# Helix and strand contacts in a minibinder against a DUF4230 protein

The starting design is a 70-residue minibinder that sits on a DUF4230 domain-containing protein from Saprospiraceae, holding it with two helices and a strand.

Target sequence: MSNEVILNQIKEVAKLVSVEGYFTEIYKYKNYYNLDWSIFTKRALVRVKAKVSMGIDLNKMKFDFDETSKTLTIGPMPQPELFSIDHDIDYYDISEGTFNSFSSDDFNKINNDVKQYIRNVALKSELPQRAKLQSQKTLETIRILAETAGWKVIEEGIAPEKG

Starting design: ERKREIRERHLSILEEFIEENSGDEVVRVDRDDDDDDGGGSSSYFKVKLSPNLILFLLSIIEKLVDNDDD

The two are predicted to dock like this:
Amino acid sequence: MSNEVILNQIKEVAKLVSVEGYFTEIYKYKNYYNLDWSIFTKRALVRVKAKVSMGIDLNKMKFDFDETSKTLTIGPMPQPELFSIDHDIDYYDISEGTFNSFSSDDFNKINNDVKQYIRNVALKSELPQRAKLQSQKTLETIRILAETAGWKVIEEGIAPEKG
Amino acid sequence: ERKREIRERHLSILEEFIEENSGDEVVRVDRDDDDDDGGGSSSYFKVKLSPNLILFLLSIIEKLVDNDDD
């Protein structure tokens, strides 16, 4: 299989995982939808282990090879984005008086709440800056490869952060 | 001869990139802070060289050299 065929397949799924963050969190779930029944409070203590992947989407970048001028133009690097959250939930301390009243809706809410919680933890962690650094190193490597082969490199820079 | 020299340099550059980006990062514990509200949190980070990135870099190398005669 030629390298061009492989490259086209890679571009169709072209999200670079630059950095993976691994998080272990303790999450306390509390649901008061049964407040009309003051003796029924749903509580769970949940351990969450998560793998969060962050990087850049190559489909958002331009790599223009002008063979006539031997110039490689590299479009601006997009900001790193979160690609995936894989999490596992362990239920520890479910209130004994309310366990039999946990519905599938309660467990679905826990799963959704945990995903949002992990997303916030990851975005406030060092993960975004580490993903940015790795993306910058990748672009620097591409520039060096091109210059070593006698190409002129034009870089449009890194998309500014939104404040 | 010039192509061979460029290919050797490209190989060295790629090997250095892989070596720099193949190690585990330092584990960092994010705040357990003052209280033990059900235990703490922890995190660590890994730099991952995806196979797709390596293949992409190889395709860049091929484009940079293949159109150069001699």
């Amino acid at each position: 299989m030629s390298n061009e065929v492989i490259l086209n397949q890679i571009k169709e799924v072209a999200k670079l995982v630059s950095v993976e963050g691994y998080f272990t969190e303790i999450y306390k779930y509390k649901n008061y939808y049964n407040l009309d029944w003051s003796i029924f409070t749903k509580r769970a203590l949940v351990r969450v282990k998560a793998k969060v992947s962050m990087g850049i989407d190559l489909n958002k970048m331009k790599f223009d090879f002008d063979e006539t001028s031997k110039t490689l133009t590299i479009g601006p690097m997009p900001q790193p984005e979160l690609f995936s959250i894989d999490h596992d939930i362990d239920y520890y301390d479910i209130s004994e008086g309310t366990f039999n009243s946990f519905s599938s809706d309660d467990f679905n809410k826990i799963n959704n709440d945990v995903k949002q919680y992990i997303r916030n933890v990851a975005l406030k962690s060092e993960l975004p800056q580490r993903a940015k650094l790795q993306s910058q190193k990748t672009l620097e490597t591409i520039r060096i490869l091109a210059e070593t082969a006698g190409w002129k490199v034009i870089e449009e820079g890194i998309a500014p952060e939104k404040g | 001869e010039r192509k061979r020299e460029i290919r050797e340099r490209h190989l060295s550059i790629l090997e250095e990139f892989i070596e720099e980006n193949s190690g585990d990062e330092v584990v960092r514990v994010d705040r357990d802070d003052d209280d033990d509200d059900g235990g703490g949190s922890s995190s660590y980070f890994k730099v991952k060289l995806s196979p797709n990135l390596i293949l992409f870099l190889l395709s860049i190398i091929e484009k940079l050299v293949d159109n150069d005669d001699d």

The binder's first helix lies along the target helix bearing T138, T141 and L145. Its second strand pairs with the target strand from S18 to T24, and its second helix covers a hydrophobic patch around target F63, F65 and I142. All structures and binding outcomes here come from a structure prediction model rather than from experiment.

Each variant is compared with the current lead, initially the starting design. Target residues are labelled as such, and all others are the binder's.

## The paired strand and its surroundings

The first variant, F45→E, L64→Y and D68→W, ranks far lower. The model cannot place it reliably, so only the old contacts offer clues. F45 rests against target F23 and L127, where a carboxylate probably fits poorly, but the variant also alters L64's hydrophobic packing and removes D68's salt bridge to target K70.

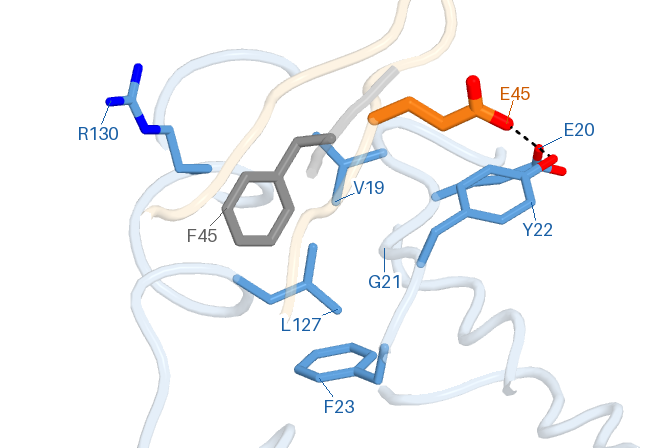
F45→E near target F23, L127 and R130, with the old side chain gray, the new one orange and target residues blue. Dashes in these pictures mark polar contacts in a single prediction; the text counts only contacts that most of the models share.

H10→L, Y44→I and F45→Y together rank higher and become the current lead. Y45 keeps the ring's packing and adds a hydrogen bond to the backbone of target E126. L10 gives up histidine's bond to the backbone of target L145 but still packs there, while I44 keeps its backbone pairing with target Y22. The new hydroxyl and the leucine are both plausible contributors.

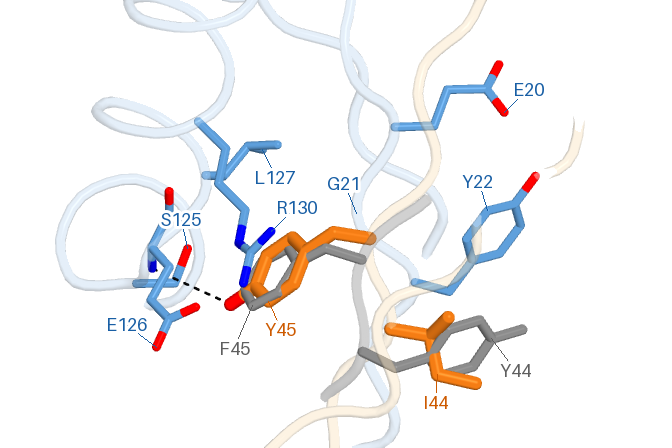
F45→Y and Y44→I beside target Y22, E126 and L127.

With E15→A, E25→T and S43→V, the ranking is essentially unchanged, and the lead stays. Neither position 15 nor 25 holds a steady contact here, before or after, and valine leans on target F23 just as serine does.

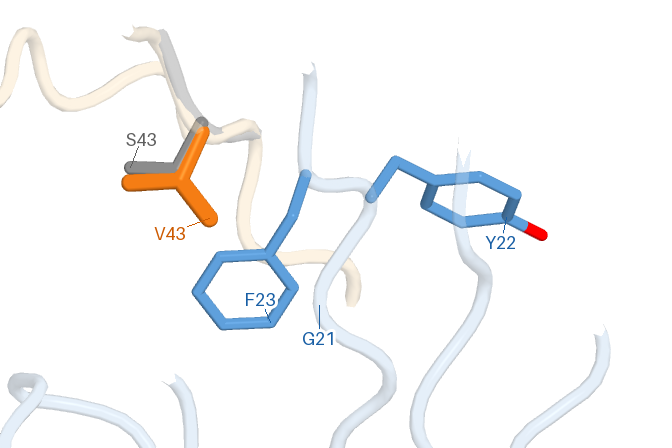
S43→V next to target F23.

## The first helix and the loops

L10→N, S41→V and N52→E score below the lead. N10 restores the hydrogen bond to target L145, yet a polar amide may suit that greasy surface less well than leucine. Meanwhile V41 gains contact with target E25, and E52 loses asparagine's bond to the backbone of target A14.

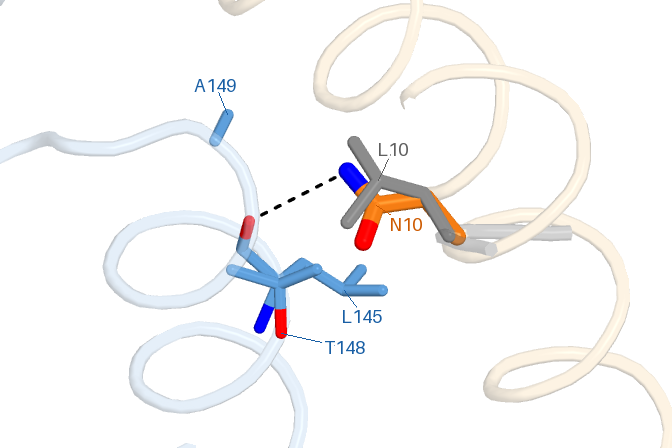
L10→N against target L145 and T148.

The combination R9→W, D34→M and G38→E is predicted to be harmful. W9 lies more fully on target T148, but M34 forfeits a salt bridge to target K28 and E38 only grazes target I26. K48 also loses its backbone pairing with target S18, so the cost may be spread around.

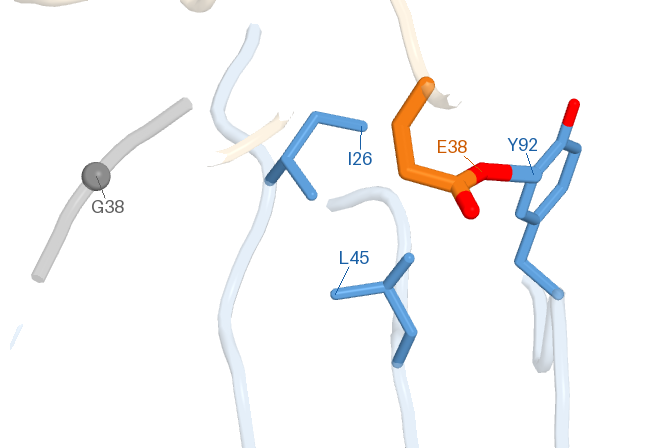
G38→E near target I26, with the old binder laid onto the new pose.

A variant with L10→N, D37→L and K48→R is predicted to bind more weakly. L37 reaches target L45, and R48 forms a salt bridge with target E20 while losing the pairing with target S18. Both N10 variants rank lower, which hints at a preference for leucine, though neither isolates it.

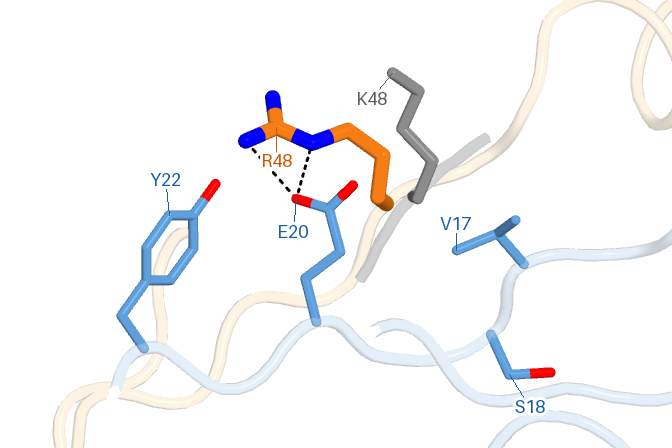
K48→R beside target S18 and E20.

## The second helix and nearby packing

I6→T, K46→R and L64→I rank lower as a set. T6 largely lets go of target A149, and R46 simply repeats lysine's contacts. I64 keeps target L145 and A146 but loses target F65 and W151, perhaps because branching close to the backbone gives it the wrong shape for this pocket.

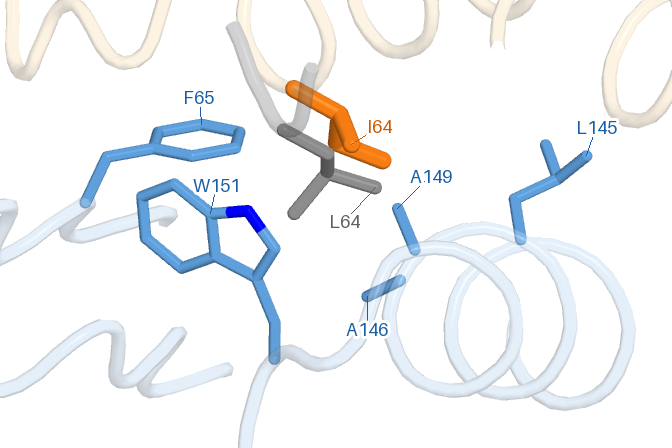
L64→I among target F65, L145, A146 and W151.

R31→K, S43→G and L64→P score far below the lead, with no dependable binding pose. R31 has no steady contact to lose. Proline likely disrupts the helix at a well-packed position, and glycine may loosen the strand beside target F23.

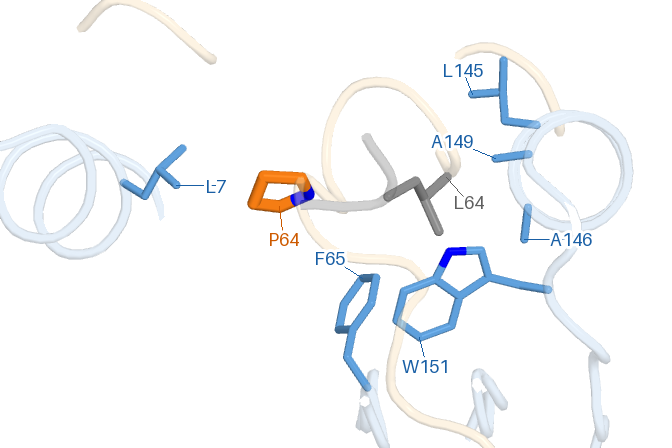
L64→P near target F65, L145 and W151, with the variant laid onto the earlier design's pose.

Combining F17→L, I44→V and I60→E is predicted to be very harmful. The pose is again too uncertain to read. In the lead, I60 sits against target F65 and I142, where burying a charge should be costly. Leucine would also offer less surface than F17 to target T138 and T141, while valine should still permit strand pairing at 44.

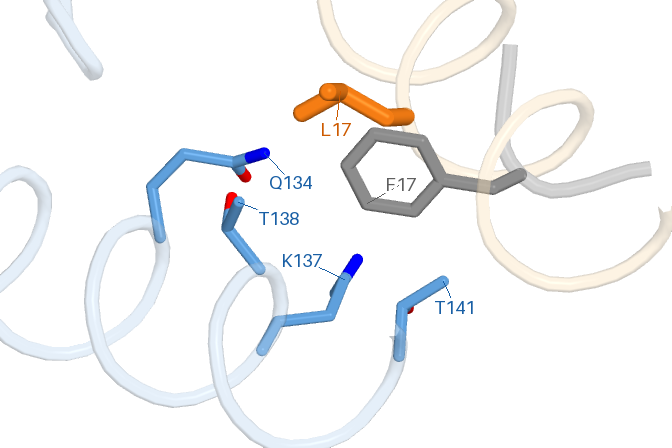
F17→L near target T138 and T141, with the variant laid onto the earlier design's pose.

The variant I60→L, L64→W and N67→K ranks much lower. W64 extends to target A149 but loses the backbone hydrogen bond to target W151. L60 slips off target I142, and K67 loses asparagine's bond to target E67. I6 and Y45 shed contacts too, suggesting that the bulky ring may shift the binder.

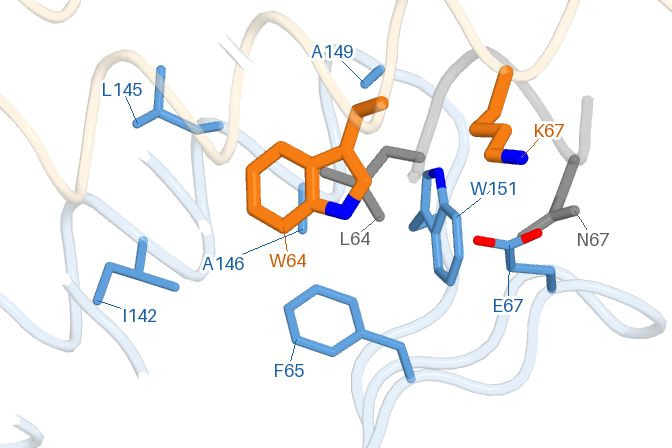
L64→W and N67→K around target F65, E67 and W151.

## The strand opposite target E20 and Y22

S43→V, K46→R and V47→T are predicted to bind more tightly, and this variant becomes the current lead. This time R46 adds a hydrogen bond to target Y22, and I44 packs against the same ring. V43 and T47 keep their predecessors' contacts with target F23 and Q134. The gain comes despite lost backbone pairing at S42 and K48.

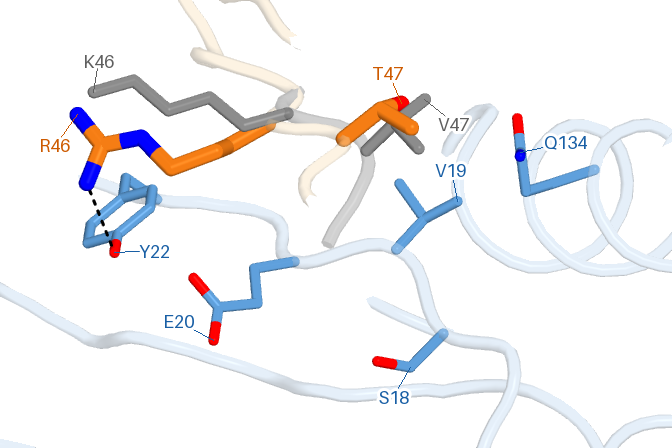
K46→R and V47→T near target E20, Y22 and Q134.

E1→S, R9→K and T47→V are predicted to be harmless, ranking about level, so the lead is kept. Position 1 stays off the interface, K9 rests on target T148, and V47 meets target Q134 as threonine does. Since V43 also appeared in a neutral variant, R46 looks the likeliest source of the preceding gain, although it did not rescue the variant with T6 and I64.

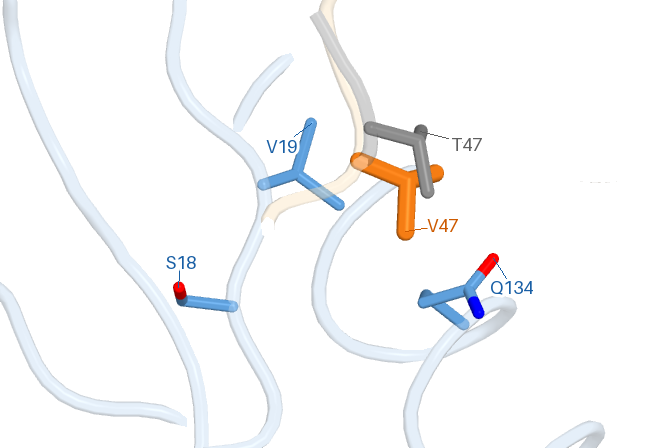
T47→V beside target V19 and Q134.

With I6→F, R46→K and I60→L, the design scores far below the lead. K46 keeps its backbone pairing but loses the hydrogen bond to target Y22, and F6 leaves target A149. L60 retains its partners, though nearby L64 comes off target F65. Lysine served at 46 in earlier leads, so the helix mutations may well share the cost.

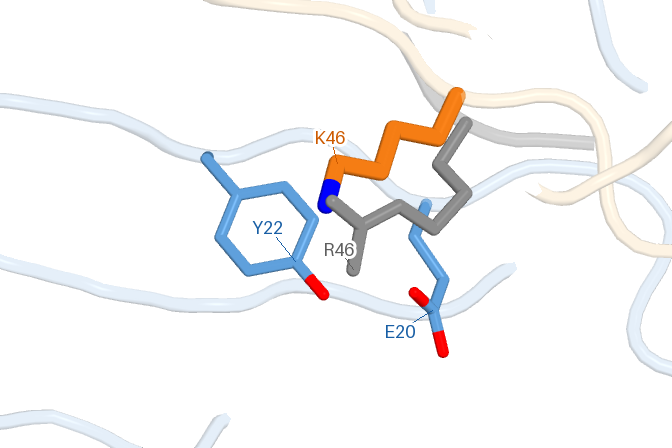
R46→K beside target E20 and Y22.

E25→F, R46→F and N52→K are predicted to bind much more weakly. F46 loses both the pairing with target E20 and the contacts with target Y22, and F25 drops the salt bridge that E25 makes to target R130 in this lead. K52 still touches target V13. The disrupted strand seems the most likely cause.

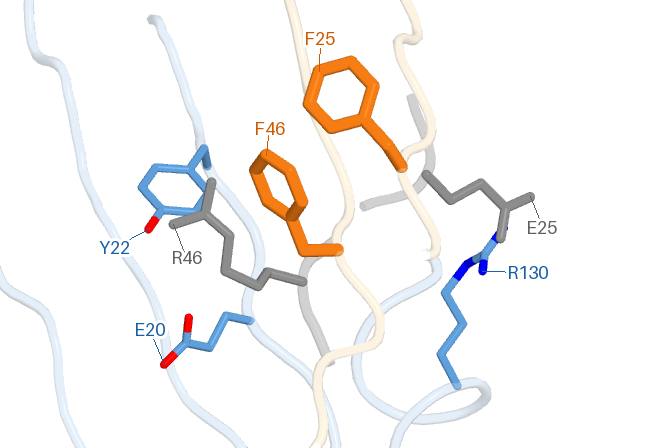
R46→F and E25→F near target E20, Y22 and R130.

## The flanks of the strand and second helix

The ranking holds about steady for E25→T, S42→D and K63→R, and the lead is unchanged. T25 trades the salt bridge for simple contact with target R130, while D42 only brushes target Y22, as serine does. R63 stays on target F65 and adds a salt bridge to target E67. These charge pairs may matter little, or their effects may cancel.

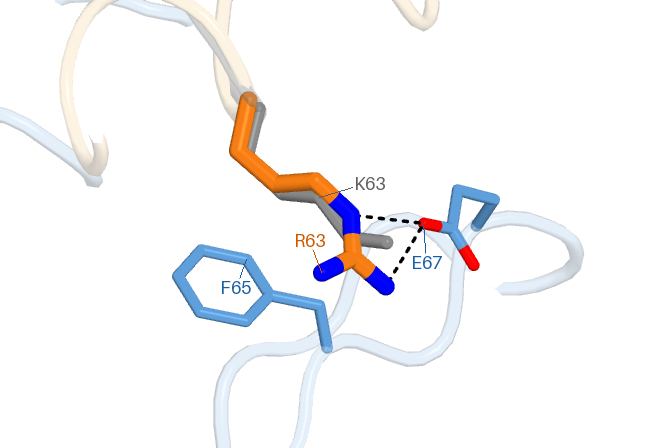
K63→R beside target F65 and E67.

S41→L, L49→M and F56→I rank far lower. L41 gains packing on target F23, E25 and V121, while M49 loses a faint contact with target Q134. I56 keeps target L58 and finds target I10, but leaves target K15 and F63. Isoleucine probably cannot fill the space that the aromatic ring spans.

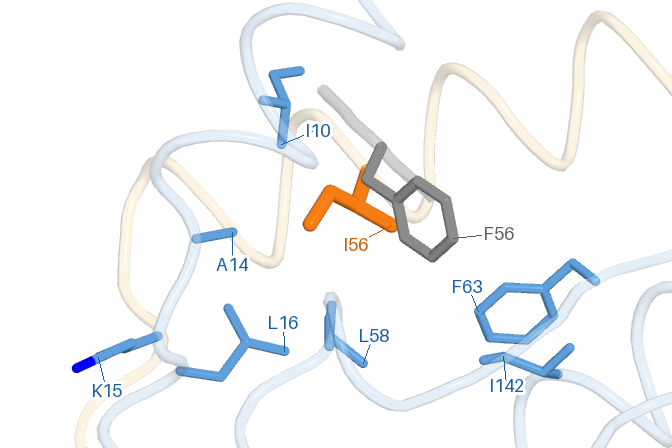
F56→I among target I10, K15, L58 and F63.

## What the target asks of a binder

The best design ranks above the start and has a confidently predicted interface. It carries H10→L, S43→V, Y44→I, F45→Y, K46→R and V47→T.

Final design: ERKREIRERLLSILEEFIEENSGDEVVRVDRDDDDDDGGGSSVIYRTKLSPNLILFLLSIIEKLVDNDDD

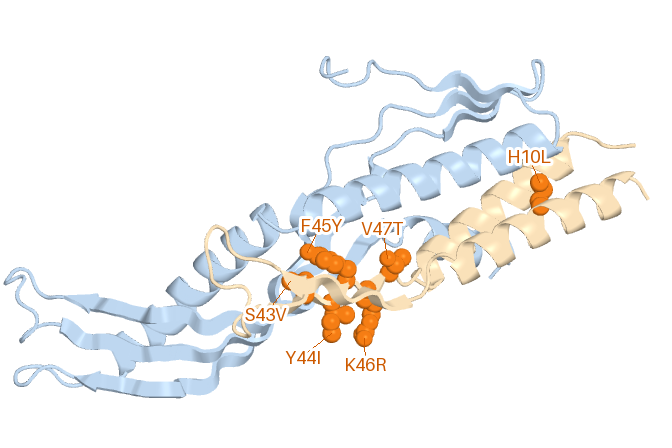
The whole final complex, with the target pale blue, the binder pale orange and side chains that differ from the start as orange spheres.

Because mutations always come in groups, preferences at single positions are inferences. Along the strand, the predictions favor backbone pairing at 44 and 46, tyrosine at 45 to pack on target L127 and bond to target E126, and arginine at 46 to reach target Y22. Position 43 accepts serine or valine, and 47 valine or threonine.

On the helices, they favor hydrophobic side chains of the right shape: I6, L10 and F17 along the target helix, F56 against target F63, and I60 and L64 around target F65. Every replacement tried at 60 or 64 belongs to a lower-ranking variant, even the conservative ones.

The predictions argue against acidic residues at 45 or 60, phenylalanine at 46, and proline or large rings at 64. Extra contacts at the margins do not appear to make up for disturbing this core.